# Mutational analysis of a nanobody designed against a DUF2190 protein

The target is a DUF2190 domain-containing protein from Alcaligenaceae, and the sequence shown may be one domain of it. Its site combines hydrophobic loops near the C terminus with a strand and loops rich in charged residues. The binder is a 126-residue nanobody, and both chains are numbered sequentially.

Target: MPAIYDDRMEPAYAGMKADLGYDDVETYAAAGDIAPGVIVGDTTDDRIVAGPGSHIRGLALHTHTIPREGGYREFDAVSVLRVRRGWAKVSAGGAVTKDGRVRCAADGTVSDSGATGVPNAVFRSGAVEVSGGKVALIELLAPFAAPAAP

Starting nanobody: EVQLQASGGGLVQAGGSLRLSCAASGRTEDIYYDAWFRQAPGKEREFVTAILWKGVPLSYTDSVKGRFTISRDNAKNTVYLEMNSLKPEDTAVYYCATMGRGYRSLYSEGEGDDYWGQGTQVTVSS

Predicted structure:
């Protein structure tokens, strides 16, 4: 029998930060629409996009100045989780294996099977049903770009 | 440009200890975090641990928890990995890496790039 949900605990949602502190968050300008809870990466003009871009930067977080479902728009200041844990939006139809490697789709949603690996990221939960789809807890250990194999 | 020099590797008996150092030079931007990775023969490079710029350690990979400790000396611009109770499975080339806070953040300037050091070999004999 699952444990009774404690209403004093915030339910999981896309872009929810799971660890306390602020040393693990940086702010970037959006190059277009970005939903909270997707992986983001660089563009050529010093802004970020939803998806891996040319260099993955982390996980877009929700902020109270932007509705969770409304998301960020071009030139908005996006809070990006660079390391530690946050709740990511799962790809439609995507499977999620706890303790498995995180992959992302072109839109930045995550699953076991996305086209791009998120370097050194690990699922810390399975997929969880929420309003608007599924989320999973991920841990970003070191989201460095992978060097080319020798 | 940033250059990272990893050192302190060598041959050690199982149960022994080593301290790796990663000295940085040429920094023009603040560090966001430093990390240690390792690559055993025939395996992919794997994360070991990282430390935020204020000296707060991040997670350790499960296989090294309780045995390895990361630390930073900001005055020397050097990150250390203290490795105790070494096992043959720890045999690998150890790499340090750093990520700058960089220009890609709205409120700072700099490159914000990843930098990788040359590896240092650690060999643990049984």
């Amino acid at each position: 029998m699952p444990a009774i949900y404690d209403d004093r605990m915030e339910p999981a949602y896309a872009g929810m930060k799971a660890d306390l502190g602020y040393d693990d968050v940086e702010t970037y300008a959006a190059a277009g629409d970005i939903a909270p809870g997707v992986i983001v990466g660089d563009t050529t003009d010093d802004r970020i996009v939803a998806g891996p871009g040319s260099h993955i930067r982390g996980l877009a977080l929700h902020t109270h100045t932007i509705p969770r479902e409304g998301g960020y728009r071009e030139f908005d200041a996006v809070s990006v989780l660079r390391v530690r844990r946050g709740w990511a939006k799962v790809s439609a139809g995507g499977a999620v294996t706890k303790d498995g490697r995180v992959r992302c789709a072109a839109d930045g949603t995550v699953s076991d099977s996305g086209a791009t690996g998120v370097p050194n990221a690990v699922f810390r939960s399975g997929a969880v049903e929420v309003s608007g789809g599924k989320v999973a807890l991920i841990e970003l250990l070191a989201p460095f770009a992978a060097p080319a194999a020798p | 440009e940033v250059q990272l020099q990893a050192s302190g590797g060598g041959l050690v008996q199982a149960g022994g200890s080593l301290r790796l150092s990663c000295a940085a030079s040429g920094r023009t931007e603040d560090i966001y975090y430093d990390a240690w990775f390792r690559q055993a023969p025939g395996k992919e490079r794997e994360f070991v641990t990282a430390i935020l710029w204020k000296g707060v350690p991040l997670s350790y990979t499960d296989s090294v928890k309780g045995r390895f400790t990361i630390s930073r000396d900001n005055a020397k611009n050097t990150v250390y990995l203290e490795m105790n109770s070494l096992k043959p499975e720890d045999t690998a080339v150890y790499y340090c890496a750093t990520m700058g806070r960089g220009y890609r953040s709205l409120y700072s300037e700099g490159e914000g790039d990843d930098y990788w050091g040359q590896g240092t070999q650690v060999t643990v004999s049984s």

Initially, the nanobody's F37, A35, A97, M99 and D114 surround target F144, while CDR3 reaches the strand at target E26 to Y28. All structures and binding changes are computed, reflecting a prediction model's assessment of each interface rather than measurement. Each mutant is built on and compared with the working design, the best so far, which is retained unless stated otherwise.

## E109L

With E109L in CDR3, computed binding goes down sharply. The glutamate has no stable target contact, and the leucine mutant cannot be placed reliably on the target, so contacts offer no explanation.

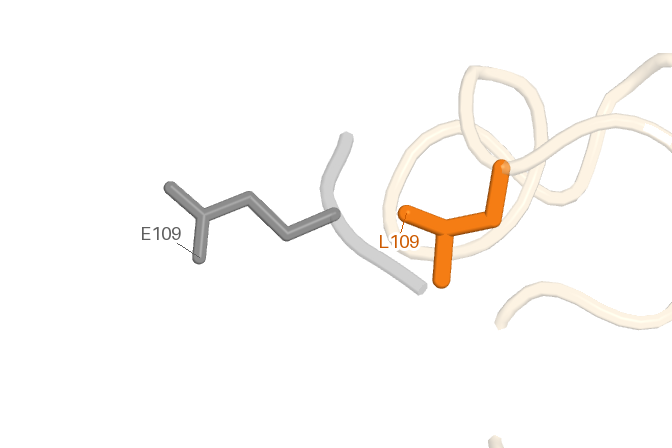
E109L overlaid on the earlier pose, with the old side chain gray and the new one orange; target residues, blue in close-ups, are too distant to appear. The close-ups each come from a single predicted structure, whose polar contacts are dashed; the text goes by what most predictions agree on, which may be fewer bonds.

## D114Q

D114Q, near the end of CDR3, is predicted to boost binding greatly. Glutamine keeps the packing against target F144 and adds a hydrogen bond to the backbone of target A145. A neutral amide that can donate hydrogen bonds plausibly suits this hydrophobic segment better than a carboxylate. Nanobody D113 also gains a salt bridge with target R57, although contacts with target D23, E26 and T27 are lost. This mutant becomes the working design.

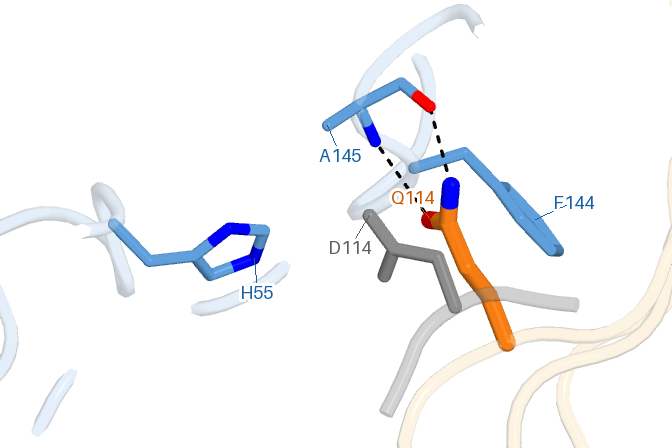
D114Q with target H55, F144 and A145.

## E109L on the Q114 background

Repeated on the new background, E109L ranks far lower. Where glutamate has no lasting contact, leucine packs against target Y28, D46 and R47, but nanobody D113 loses its salt bridge with target R57. Framework D62 gains a salt bridge with target R124, which also lies near the like-charged nanobody K65. The lost bridge may contribute to the decline.

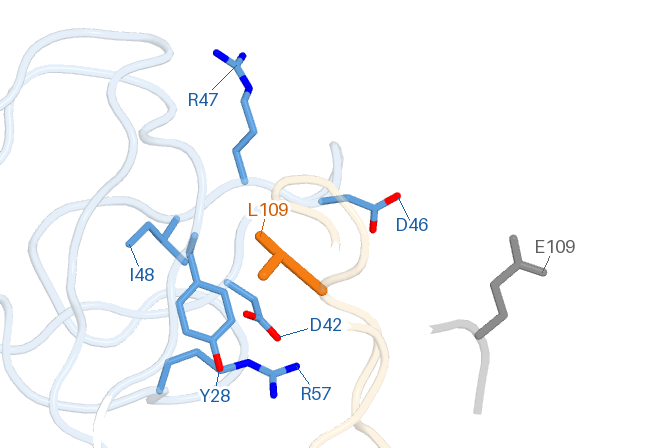
E109L with target Y28, D42, D46, R47, I48 and R57, the old binder overlaid on the new pose.

## E109L and E111D

Combining E109L and E111D in CDR3 gives a much poorer predicted binder. Neither glutamate engages the target consistently, and the mutant has no dependable pose to interpret. Shortening the acid at 111 does not rescue the leucine here.

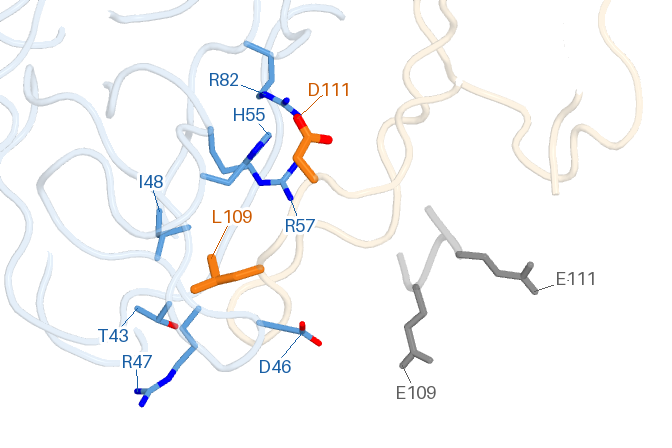
E109L and E111D overlaid on the earlier pose, with target T43, D46, R47, I48, H55, R57 and R82.

## L58N and G110Y

L58N in CDR2 together with G110Y in CDR3 is computed to be favorable. Position 58 gives up its packing on target V83 and R84, and neither new side chain holds a stable contact. The pose shifts: nanobody Y32 hydrogen-bonds to target E26 and R82, and L52 packs on target V83, while contacts with target D23, E139 and P143 are lost. The benefit seems indirect and cannot be assigned to either mutation. Both enter the working design.

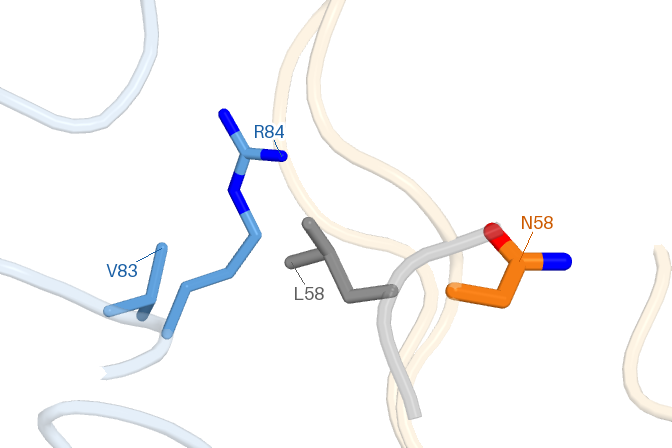
L58N with target V83 and R84.

## Y33F, G55T and A97L

The mutant carrying Y33F in CDR1, G55T in CDR2 and A97L in CDR3 ranks lower. Lacking the hydroxyl, F33 loses hydrogen bonds to the backbone of target P143 and F144, and packs on A142 and P143. T55 turns a marginal contact with target D23 into a hydrogen bond, but L97 loses alanine's packing on target F144, perhaps because it is too bulky. Nanobody W53 also releases target D23, R82 and V83. No single mutation can be blamed.

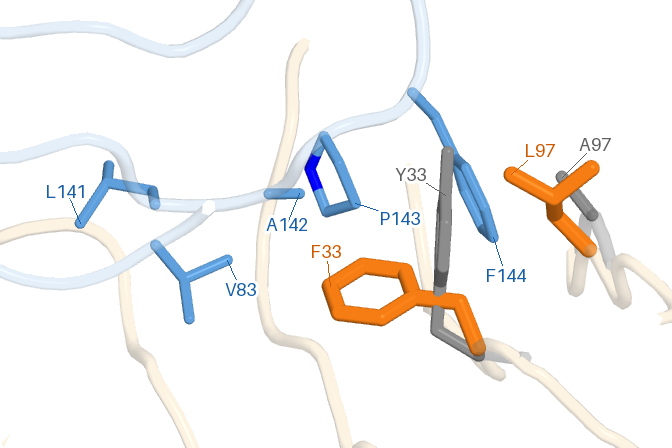
Y33F and A97L with target V83 and L141 to F144.

## Y33I

Y33I in CDR1 is predicted to diminish binding. Isoleucine still packs on target P143 and F144 but cannot hydrogen-bond to their backbone. The pose shifts, and nanobody Y32 and W53 lose hydrogen bonds to target E26, R82 and D23. The tyrosine hydroxyl may help to anchor this particular pose.

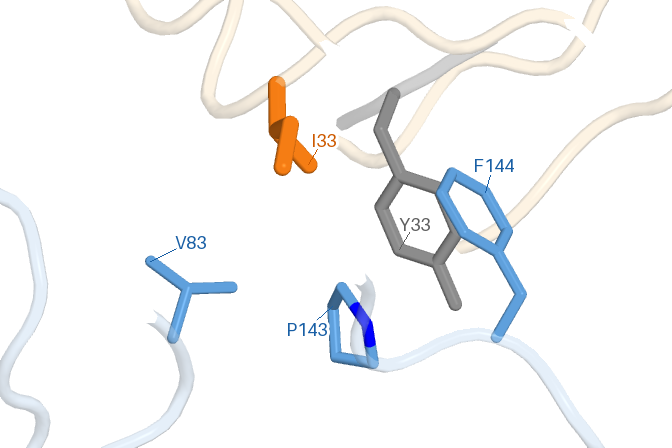
Y33I with target V83, P143 and F144.

## V56E and Q114M

V56E in CDR2 with Q114M in CDR3 is computed to be strongly unfavorable. Valine packs on target D23, D24 and R84, whereas glutamate only grazes D23, possibly repelled by the aspartates. Methionine loses the packing on target F144 and merely brushes A145. Nanobody Y32 and W53 lose contacts too. Either mutation could account for the drop.

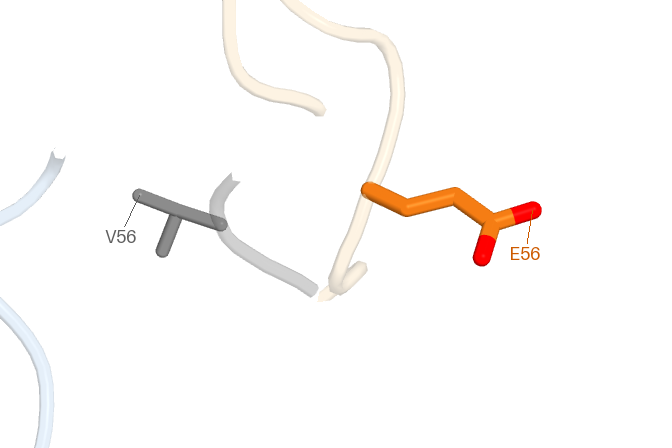
V56E, with the old binder overlaid on the new pose and no target residue near enough to draw.

## L106H, E109L and E111D

When L106H, E109L and E111D are made together in CDR3, computed binding goes up. Position 106 has no stable contact before or after. In the current pose, E109 lies against the like-charged target E26; leucine removes that charge, and its backbone hydrogen-bonds to target R57. D111 keeps the salt bridge with target R82 but loses glutamate's contacts with target H55. Nanobody L52 and M99 gain packing on target P143, while Y32 loses its hydrogen bonds.

Relief of a repulsion not seen on the earlier backgrounds could explain why L109 is now accepted, although the contribution of each mutation is unresolved. All three join the working design.

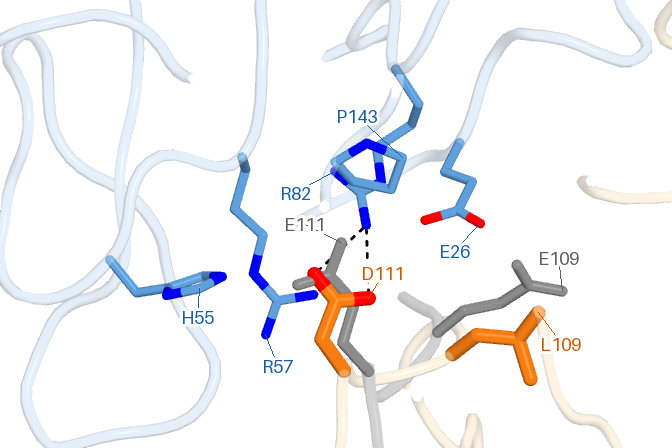
E111D and E109L with target E26, H55, R57, R82 and P143.

## S59V

S59V in CDR2 makes a far poorer predicted binder. Both residues pack on target L141, but only serine hydrogen-bonds to its backbone. Even beside a hydrophobic residue, a small hydroxyl side chain appears valuable, probably because it satisfies a polar main-chain group.

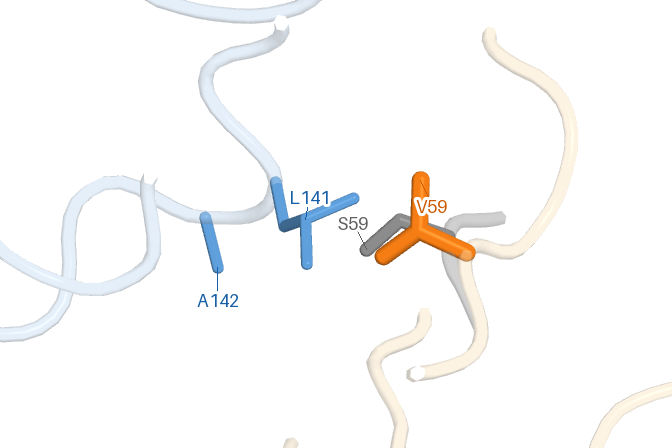
S59V with target L141 and A142.

## S108T and Y110F

S108T and Y110F in CDR3 leave computed binding essentially unchanged. The original residues only skim the target, whereas T108 packs on target Y28 and F110 on target Y28, D42, D46 and R57. Nanobody R104 adds a salt bridge with target D42. These extra contacts bring no net predicted gain, and the pair is not kept.

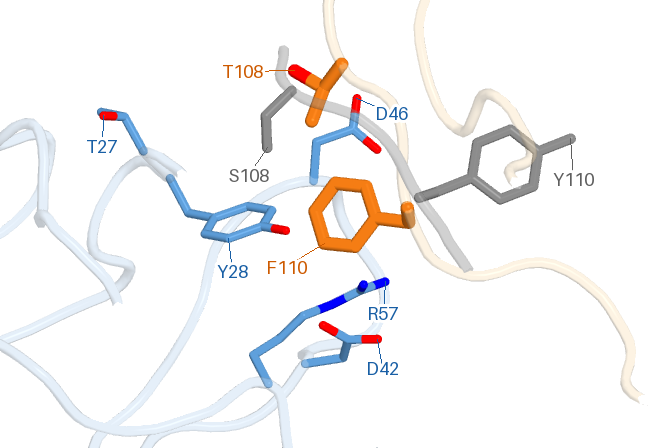
Y110F and S108T with target T27, Y28, D42, D46 and R57.

## W53Y, P57Q and R101I

Together, W53Y and P57Q in CDR2 and R101I in CDR3 are computed to be unfavorable. Tryptophan hydrogen-bonds to the backbone of target D23 and packs on R82 and V83, while the smaller tyrosine only grazes D23 and E26. Q57 loses proline's packing on target R84. I101 removes a like-charge approach to target R82 but also a salt bridge with target E26. Any of these losses may contribute.

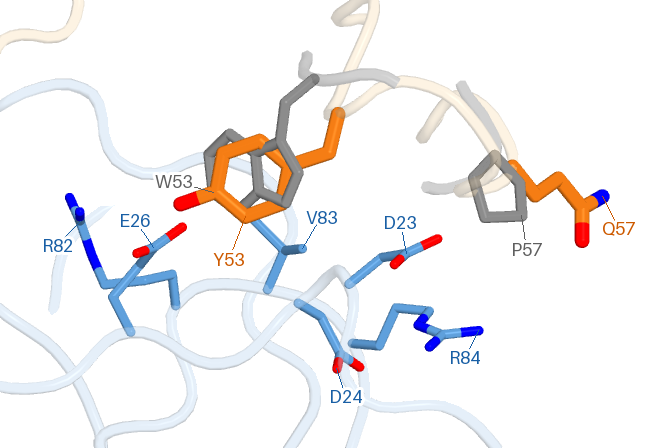
W53Y and P57Q with target D23, D24, E26, R82, V83 and R84.

## Y33V

Y33V in CDR1 ranks about level with the working design and is not adopted. On this background tyrosine only packs on target F144, and valine packs on both P143 and F144. Elsewhere, nanobody W53 loses contacts while V56, R104 and L109 gain some. With no hydrogen bond left to lose at 33, replacement may cost less than it did with Y33I.

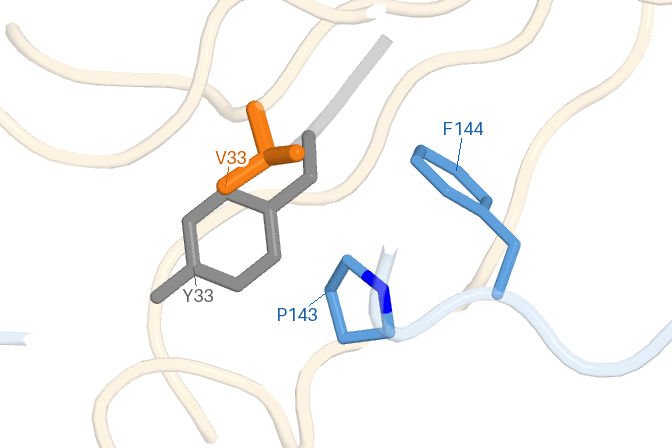
Y33V with target P143 and F144.

## Y110A

Computed binding goes down with Y110A in CDR3. Tyrosine makes only a glancing contact with target R57, and alanine has no stable one. Packing on target P143 passes from nanobody L52 to Y33. These small changes explain little, but since phenylalanine is tolerated alongside S108T, an aromatic ring may support the loop's shape.

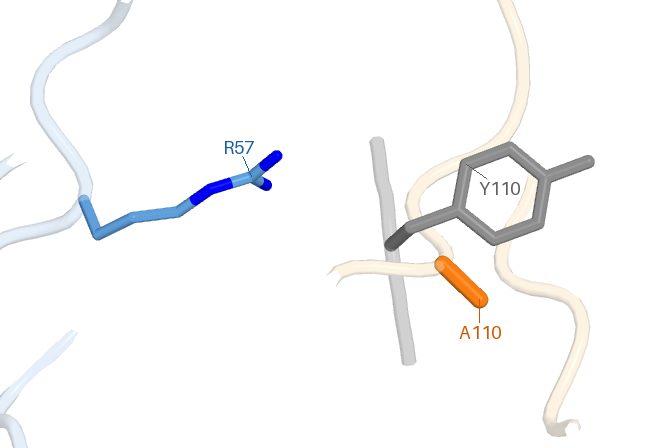
Y110A with target R57.

## T98P

T98P, at the base of CDR3, is predicted to diminish binding severely. Threonine makes little contact with target F144, and the proline mutant yields no reliable pose. Proline lacks an amide hydrogen and restricts the backbone, so it may distort the stretch that presents nanobody A97 and M99 to F144.

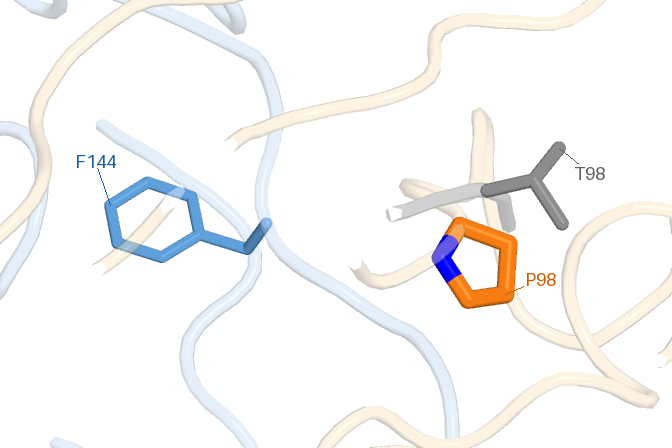
T98P with target F144.

## Y107L and S108A

Y107L with S108A in CDR3 has little effect on predicted binding, and neither is carried forward. Position 107 lacks a stable contact with either side chain. Alanine packs on target Y28, where serine only brushes T27 and Y28. This part of the loop seems permissive.

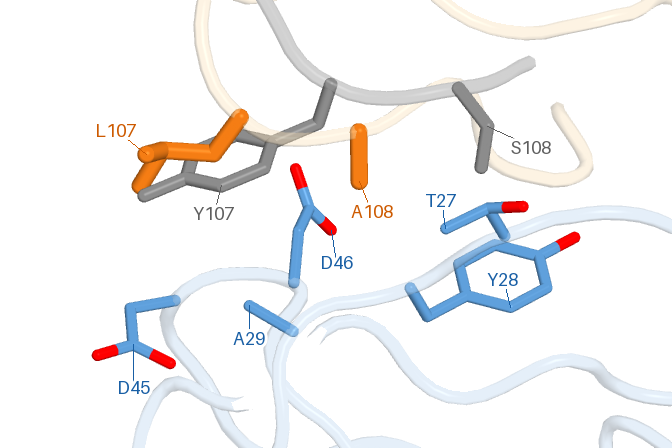
S108A and Y107L with target T27, Y28, A29, D45 and D46.

## L109F

L109F in CDR3 ranks much lower. L109 hydrogen-bonds to target R57 through its backbone, which phenylalanine could in principle also do, yet no trustworthy pose emerges. The ring may be too large for this loop conformation, though there are no contacts to confirm it.

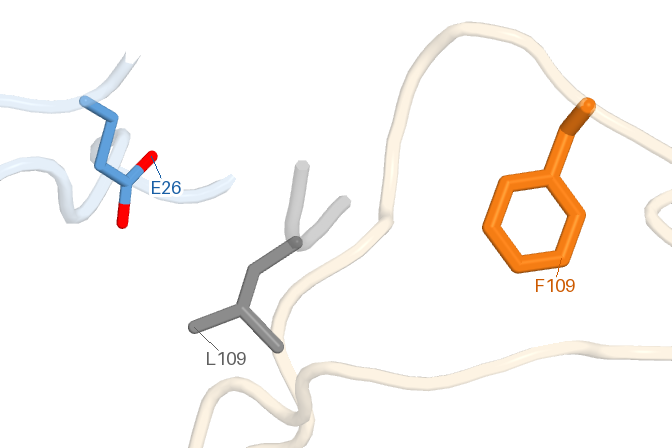
L109F overlaid on the earlier pose, with target E26.

## Final design

The best design carries L58N, L106H, E109L, G110Y, E111D and D114Q. It is a far better predicted binder than the starting nanobody, and its interface is modelled with confidence.

Final nanobody: EVQLQASGGGLVQAGGSLRLSCAASGRTEDIYYDAWFRQAPGKEREFVTAILWKGVPNSYTDSVKGRFTISRDNAKNTVYLEMNSLKPEDTAVYYCATMGRGYRSHYSLYDGDQYWGQGTQVTVSS

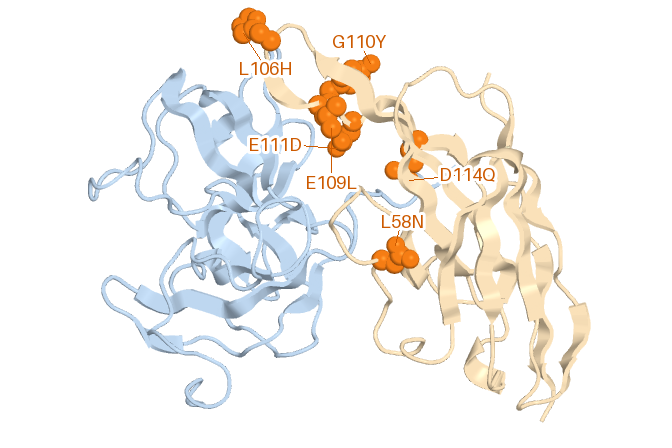
The final complex, with the target pale blue, the nanobody pale orange and side chains that differ from the start as orange spheres.

## What the predictions favor

The predictions favor a hydrophobic cradle for target L141 to P147. Nanobody Y33, A35, F37, A97 and M99 enclose target F144, with F47, L52 and W116 covering its neighbors. Within this surface, the target's backbone calls for neutral hydrogen-bonding side chains: serine at nanobody 59 for L141 and glutamine at 114 for A145. Position 33 accepts valine in the final setting, but tyrosine is preferred where its hydroxyl reaches the backbone.

Beside the cradle, nonpolar W53, V56 and P57 cover target D23, D24 and R82 to R84, although they are varied only in combinations. Around the edge, nanobody R101, R104, D111 and D62 pair with target E26, D46, R82 and R124, respectively. An aromatic residue is favored at 110, and leucine at 109 only with the accompanying mutations, while 107 and 108 appear tolerant.

The changes to avoid are valine at 59, proline at 98, phenylalanine at 109, alanine at 110 and, less certainly, acidic side chains facing target D23, D24 or E26. Added contacts alone do not ensure better computed binding, and a mutation's effect can depend on the rest of the design.